Interviewer: The target is a ParE-like toxin domain-containing protein from a virus.
Target sequence: MKKQVQLINGNFMRLHYKPQKKIIEKATKVANDFVSGTVRPRKLSNGLFQVLDISRTERIVIDKEKQIHLMSHEKYNDFVNQR
Starting design, a 94-residue minibinder: SLENAIGILTIIVDIDDEDVIKKVKKALEQAAKEHGFTVTITPDKDDEVYEFKITKKGMKSLDLLAIIMKALAKNGINLPNITIIVEEDDDDDQ

Folding the sequences together gives this model.
Amino acid sequence: MKKQVQLINGNFMRLHYKPQKKIIEKATKVANDFVSGTVRPRKLSNGLFQVLDISRTERIVIDKEKQIHLMSHEKYNDFVNQR
Amino acid sequence: SLENAIGILTIIVDIDDEDVIKKVKKALEQAAKEHGFTVTITPDKDDEVYEFKITKKGMKSLDLLAIIMKALAKNGINLPNITIIVEEDDDDDQ
């Protein structure tokens, strides 16, 4: 089973864990800002990922295929280091 | 196959957004009557939201989403005023 949040302009953000609903709402706002071009993600040194910070612990990751992912800091570290 | 598909959506609205909650409830009740889907409304005090769970047997979640987005727009409800979670479930195990 796959869970995704509907974003603007036909985009989706994949959920990689079950966050509190308020975290989902905050992440959705940031992801929509990215889709609309009002926020720019930082690039990781490996050149494979772009990142938007949601809080001290939650991250949005944009992969090389331009898929948008919401991750906790533990999942984020696992995800970016396996690539 | 479509006969085993279950469309599952969740709409989340902040508990303090009374006008949005009323509009979403109205839009979903009208659409449920027209299209034959099920809507369950649950307040969540811990997350401070209202949760609207929408299900339809025999329909894929993306097709259900298209119907629901049209119903919301008809009632003046637009992203980002709400959050919509889409679940993909190819198995009939729920």
Everything said here about structure or binding comes from computation, not from laboratory measurement. I'm curious whether the mutant D44L, I84S, V86N holds the target more firmly than the starting design, which is the first working design. D44 is on strand 2; the other two are on strand 4.

Designer: No, much less firmly, by prediction, so the working design stays. In it, D44 forms a salt bridge with target K21, while I84 and V86 make backbone hydrogen bonds with target Q6 and Q4. The mutant yields no pose reliable enough to read new contacts from. Losing the acid that faces K21 may contribute, but the three replacements come together and can't be separated.

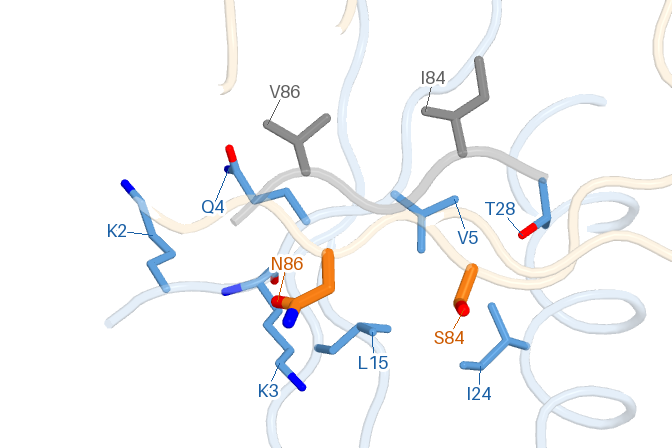
I84S and V86N, laid onto the earlier design's pose, near target residues including Q4, V5 and I24; old side chains are gray, new ones orange and the target's residues blue. These views use one predicted model apiece and draw its polar contacts as dashes; a bond that most other predictions lack is treated as absent in the text.

Interviewer: I'm deciding whether to order I84F, a single replacement on strand 4. Does it bind better or worse than the working design?

Designer: Worse; predicted binding drops, and I84 stays. F84 keeps the backbone hydrogen bond with target Q6, and the binder's D90 now also touches target K2. Nothing in those contacts accounts for the drop. The larger aromatic ring may simply fit less well here, though that is an inference.

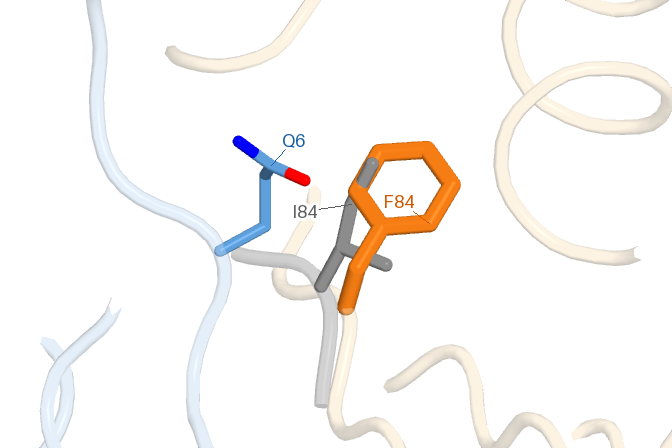
I84F beside target Q6.

Interviewer: I'd be obliged if you could tell me whether V49E, on strand 3, improves affinity.

Designer: No, predicted affinity drops, and V49 is kept. The valine rests against target K21. Glutamate still does, and adds a salt bridge to that lysine, but it also brings a negative charge close to target E25. Repulsion there plausibly cancels the gain. The binder's I84 also picks up contact with target Q6, which doesn't rescue the mutant.

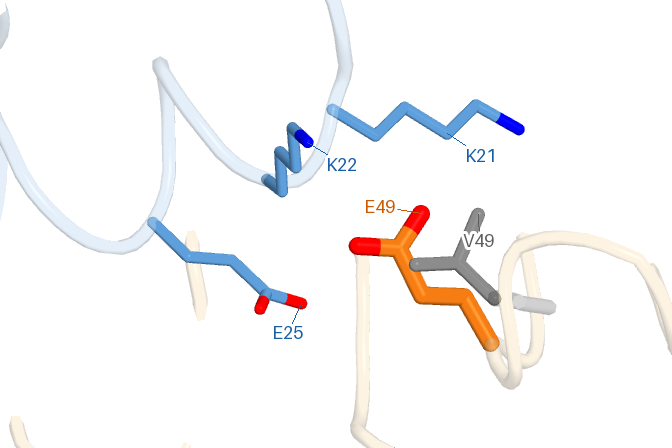
V49E near target K21, K22 and E25.

Interviewer: What consequence does I41Q, on strand 2, have for binding?

Designer: None to speak of; predicted binding is about the same, and the working design is unchanged. Neither isoleucine nor glutamine has a steady contact with the target. The likely reading is that polarity at this spot matters little to the interface.

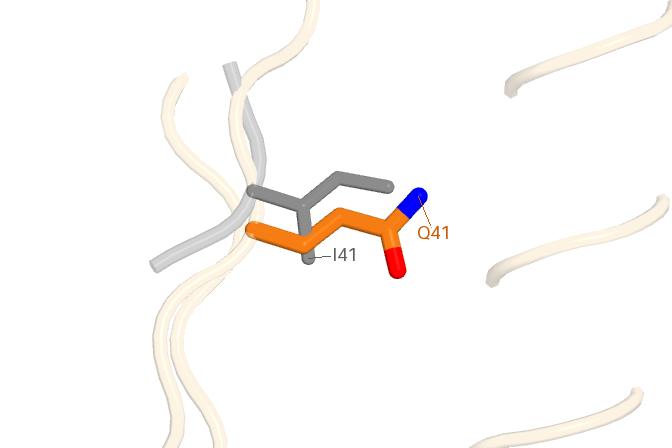
I41Q, with no target residue close enough to be drawn.

Interviewer: Estimate whether V86F, on strand 4, improves, impairs or maintains binding.

Designer: It likely maintains it, so V86 remains. The backbone hydrogen bond with target Q4 survives, and the ring reaches target Q4, Q6 and F12. Meanwhile the binder's M69 gains contact with Q6 and its L65 loses contact with F12. That loss may offset what the aromatic ring adds.

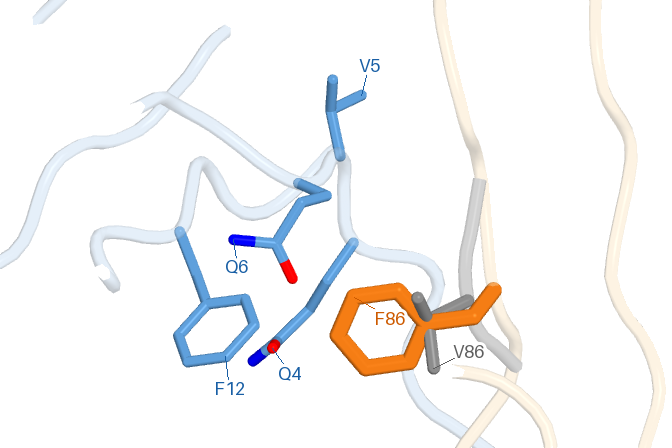
V86F among target residues Q4, V5, Q6 and F12.

Interviewer: Next is D17K, in a loop: an acid swapped for a base. Does it hold the target more firmly than the working design does?

Designer: Yes, more firmly, by prediction, and K17 is carried forward into a new working design. Yet neither the aspartate nor the lysine makes a steady contact with the target, so the contacts don't explain the gain.

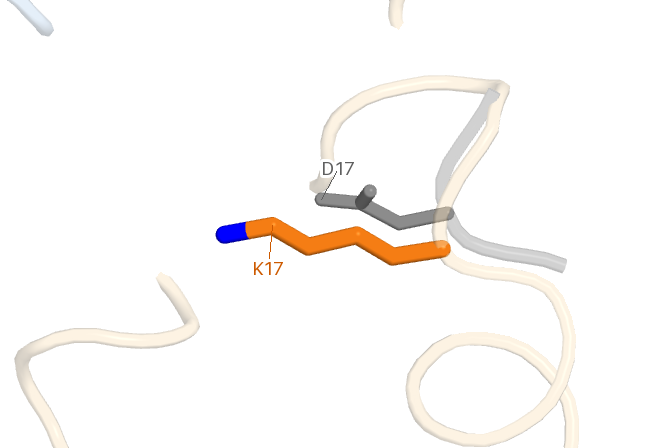
D17K, with no target residue close enough to be drawn.

Interviewer: From that new working design, consider the mutant A5D, I41P, L62A: a loop, strand 2 and helix 2. Better or worse?

Designer: Worse, according to the model, and none of the three is kept. A5 and I41 have no steady target contact before or after. L62 does: it lies against target F12, and alanine loses that contact. Two gains elsewhere, a backbone hydrogen bond from the binder's D14 to target E25 and contact between the binder's T83 and target T28, don't make up for it. The lost greasy contact is a plausible cause, but proline in a strand could also do harm, and the mutant can't tell them apart.

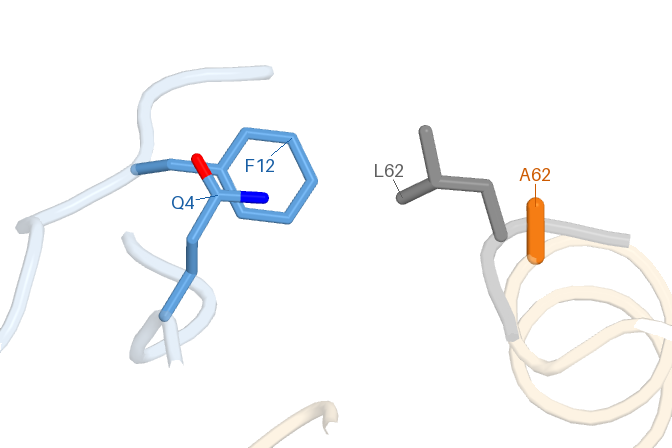
L62A near target Q4 and F12.

Interviewer: Does the mutant V49A, V86A, E88R improve affinity? The first is on strand 3, the others on strand 4.

Designer: No, predicted affinity falls sharply, and the working design stands. A49 has only a slight touch on target K21, where valine makes proper contact. A86 and R88 keep their backbone hydrogen bonds with target Q4 and K2, and R88 also reaches Q4. The binder's M69 gains contact with target Q6, but its I12 loses E25 and its I85 loses I24. One likely problem is arginine's positive charge beside lysine K2, though the smaller side chains may share the blame.

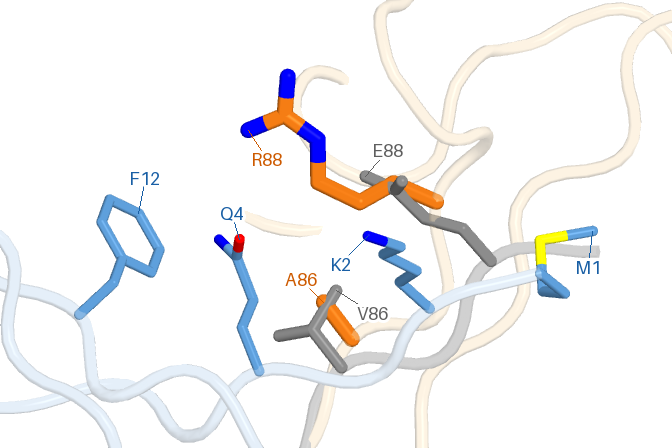
V86A and E88R near target M1, K2, Q4 and F12.

Interviewer: What does the mutant I84F, I85E, E88Y, all on strand 4, do to binding?

Designer: It becomes much weaker, by prediction, so all three are dropped. In the working design, I84 and E88 make backbone hydrogen bonds with target Q6 and K2, and I85 rests on target I24. The mutant gives no dependable pose, so its own contacts stay unknown. Putting a charge where I85 meets greasy I24 is a likely fault, but not an isolated one.

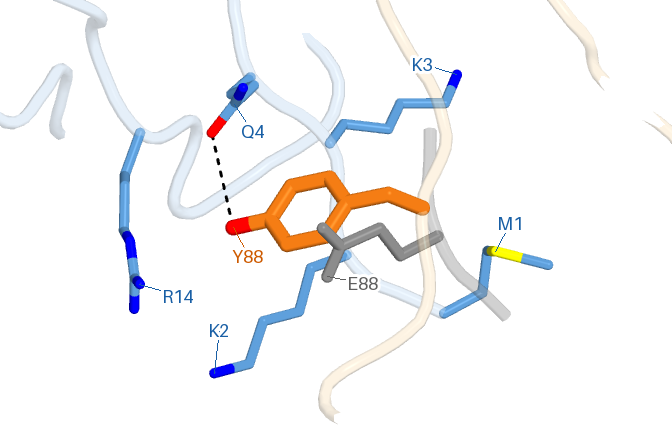
E88Y near target residues including K2, Q4 and R14.

Interviewer: Estimate the effect of I11L, E48D, V86I, on strands 1, 3 and 4. These are conservative replacements.

Designer: Binding is likely maintained, and the working design is left alone. Positions 11 and 48 have no steady target contact either way. I86 keeps the backbone hydrogen bond with target Q4 and adds contact with Q6 and F12. As with phenylalanine here, the extra contact brings no predicted gain.

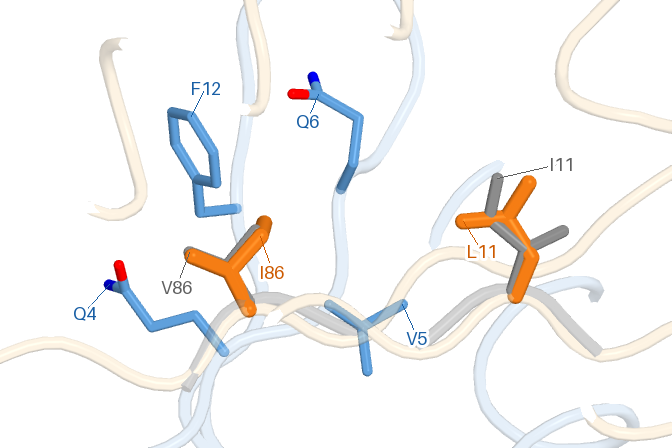
I11L and V86I, with target Q4, V5, Q6 and F12.

Interviewer: I'd value your insight on V13A, L65M, D89L: strand 1, helix 2 and a loop. Does this mutant grip more firmly?

Designer: No, far less firmly in the predictions, and it goes no further. A13 gives up a slight touch on target E25. M65 shifts from target F12 to Q6. L89 makes fuller contact with target M1 than the aspartate does, while the binder's L79 loses its contact with target I8. The drop may reflect weaker greasy packing around F12 and I8, but no single replacement can be blamed.

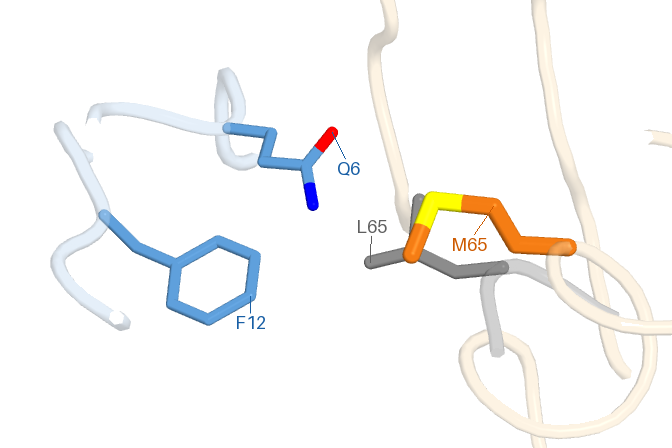
L65M near target Q6 and F12.

Interviewer: I'm weighing E88L on its own, on strand 4. Better or worse than the working design?

Designer: Worse, by prediction, so E88 stays. Leucine keeps the backbone hydrogen bond with target K2 and gains contact with target Q4, and the binder's E48 now touches target K22. What disappears is the negative charge next to K2, a lysine, and that is the likely reason.

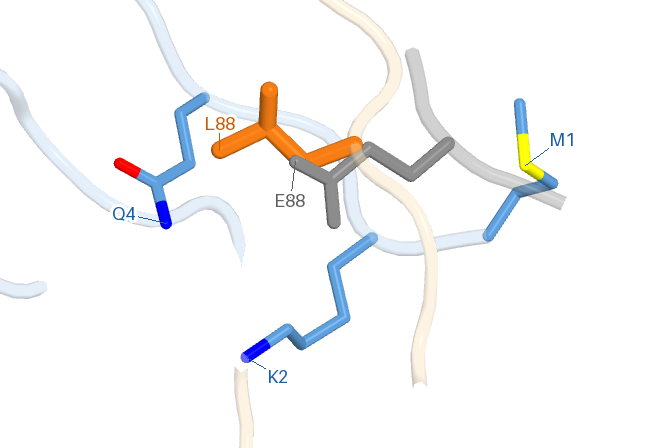
E88L near target M1, K2 and Q4.

Interviewer: And the mutant L65Q, E88F, D90S, spanning helix 2, strand 4 and a loop: does it improve affinity?

Designer: No, computed affinity drops, and the working design holds. Q65 trades contact with target F12 for a hydrogen bond to target Q6. F88 keeps its backbone hydrogen bond with K2 and reaches target Q4 and F12. S90 loses the hydrogen bond that D90's side chain makes to the backbone of target M1. New contacts from the binder's I8 to M1 and V86 to F12 don't compensate. Two acids near the target's K2 are gone, which may matter, though L65Q could contribute too.

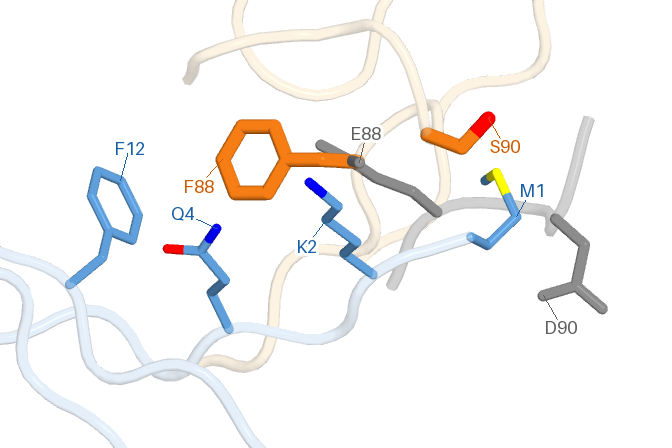
E88F and D90S near target M1, K2, Q4 and F12.

Interviewer: What consequence does D47N, in a loop, have?

Designer: Essentially none; predicted binding is unchanged, and D47 remains. Both side chains rest on target K21, and asparagine adds hydrogen bonds to the backbone of K21 and K22. Those may make up for the lost negative charge.

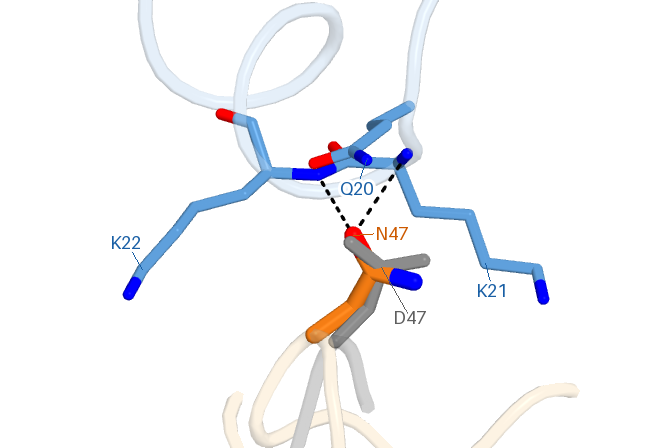
D47N near target Q20, K21 and K22.

Interviewer: Estimate the effect of D47V, E87D, D90W: two loop positions around one on strand 4.

Designer: It likely impairs binding severely, and nothing is carried forward. V47 touches target K21 and K22, but D87 barely reaches K3, which E87 contacts properly. W90 gains a great deal: hydrogen bonds to the backbone of K2 and K3, and contact with K2, R14 and H16. The binder's M69 and V86 also gain contact with target Q6 and Q4. Against that, its E51 no longer rests on K21, and its E88 loses the backbone hydrogen bond with K2. The big tryptophan may disturb the strand pairing, but the combination leaves that open.

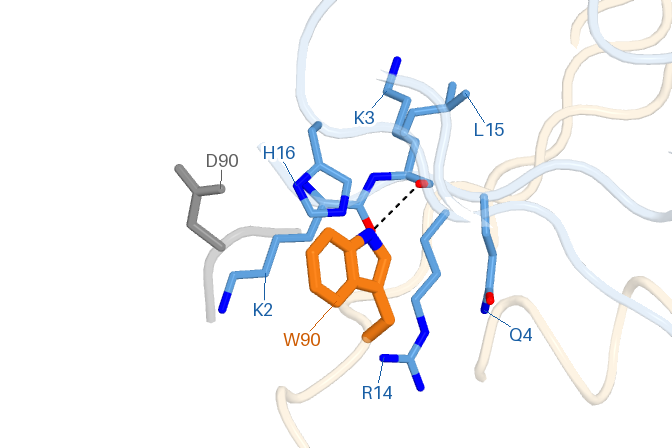
D90W, with the old binder laid onto the new pose, near target residues including K2, K3, R14 and H16.

Interviewer: Does D46K, another loop acid turned into a lysine, make the target more firmly bound?

Designer: No, about as firmly, by prediction, and D46 stays. Neither side chain has a steady target contact, which fits the lack of effect.

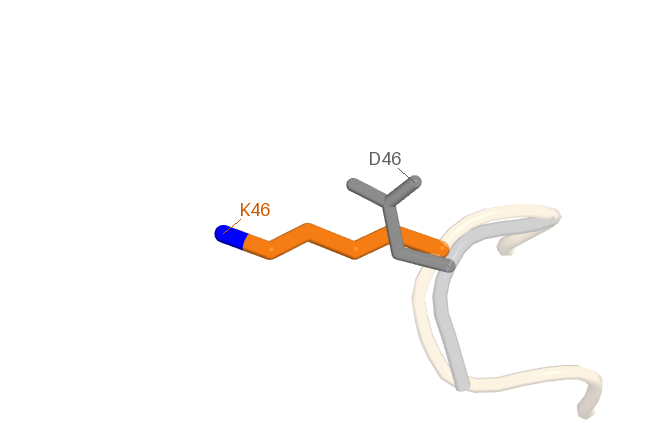
D46K, with no target residue close enough to be drawn.

Interviewer: L79I, also in a loop, only changes the shape of a greasy side chain. Better or worse?

Designer: Neither; predicted binding is about the same, so L79 is kept. Both side chains lie against target Q6 and I8. The size and greasy character barely change, which probably explains the result.

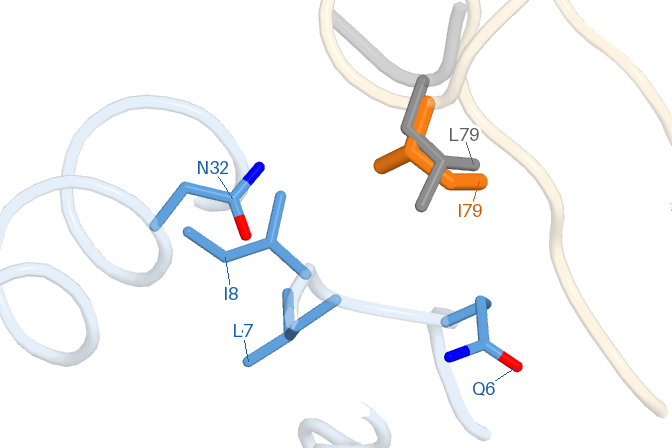
L79I near target Q6, L7, I8 and N32.

Interviewer: Does the similar swap I12L, on strand 1, improve affinity?

Designer: No, predicted affinity is steady, and I12 remains. Leucine covers target K21 and E25 just as isoleucine does. The binder's T83 gains contact with target T28 while its E51 loses contact with K21, shifts that may roughly balance.

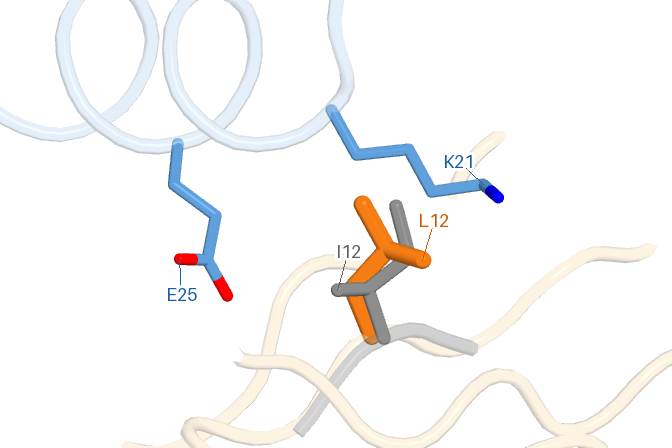
I12L near target K21 and E25.

Interviewer: What does the mutant V49F, E51D, I84V do? Two replacements are on strand 3 and one on strand 4.

Designer: Binding becomes stronger, by prediction, and all three are carried forward. F49 spreads over target K21, K22 and E25, where valine meets only K21. D51 keeps the salt bridge with K21 but not the wider contact, and V84 keeps the backbone hydrogen bond with target Q6. Elsewhere, the binder's I12 moves from E25 to I24, L65 adds Q6, and P80 touches I8. The broad, uncharged ring at 49 is a plausible source of the gain, but the three aren't tested apart.

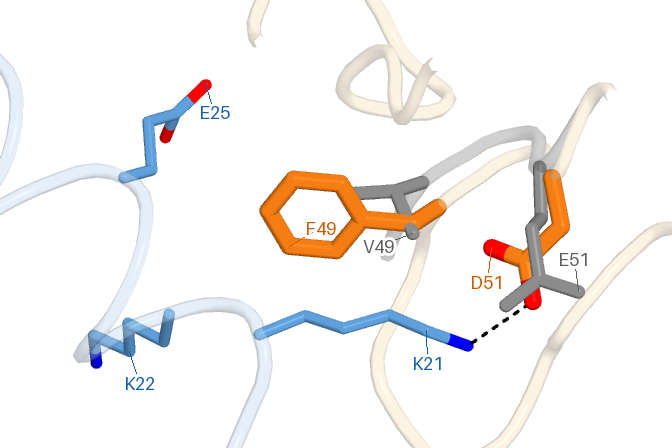
V49F and E51D near target K21, K22 and E25.

Interviewer: So which design ends up best?

Designer: This one, which carries D17K, V49F, E51D and I84V. It is predicted to bind far more strongly than the starting design, with a confidently modelled interface.
Final design: SLENAIGILTIIVDIDKEDVIKKVKKALEQAAKEHGFTVTITPDKDDEFYDFKITKKGMKSLDLLAIIMKALAKNGINLPNITVIVEEDDDDDQ

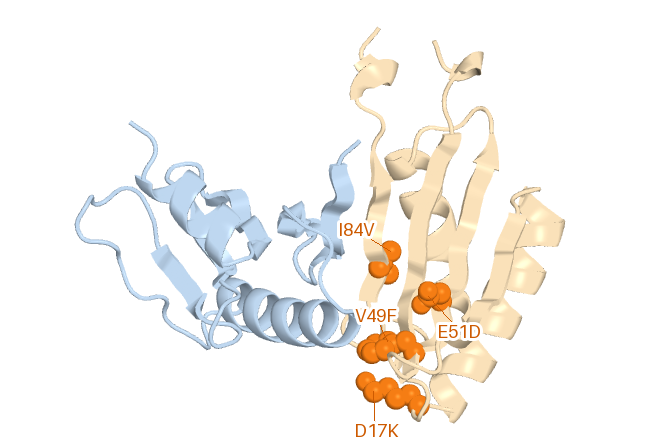
The whole final complex, with the target pale blue, the binder pale orange and the side chains that differ from the start shown as orange spheres.

Interviewer: What does this target want from a binder, then?

Designer: The predictions favor a strand that pairs with the target's edge, with greasy and acidic side chains placed around it. On strand 4, positions 84, 86 and 88 make backbone hydrogen bonds with target Q6, Q4 and K2. Position 84 favors a modest greasy side chain: phenylalanine alone does worse, while valine sits in an improved mutant. Position 86 accepts valine, isoleucine or phenylalanine about equally.

Interviewer: And the charges?

Designer: The target offers lysines, so acids suit it. Keep glutamate at 88, near K2: leucine alone is worse, and arginine, tyrosine and phenylalanine all appear in weaker mutants. Acids at 44 and 51 pair with K21, and either glutamate or aspartate can do so at 51. Position 49 is different, because E25 is close by: glutamate there is unfavorable, and a broad phenylalanine looks promising, though it is tested only in company.

Interviewer: What about the greasy patch?

Designer: Leucines at 62 and 65 cover target F12, and the mutants that change them all do worse, always alongside other replacements. Position 79 needs a greasy side chain against Q6 and I8, and 12 needs one by K21; leucine and isoleucine serve equally at both.

Interviewer: And what should a designer avoid?

Designer: Avoid trading the acid at 88 for extra contact, and avoid assuming that more contact means tighter binding: F86 and I86 gain contact without any predicted benefit. Remember D17K as well. It helps in the predictions without touching the target, so positions outside the interface deserve a trial, even when the reason stays unclear.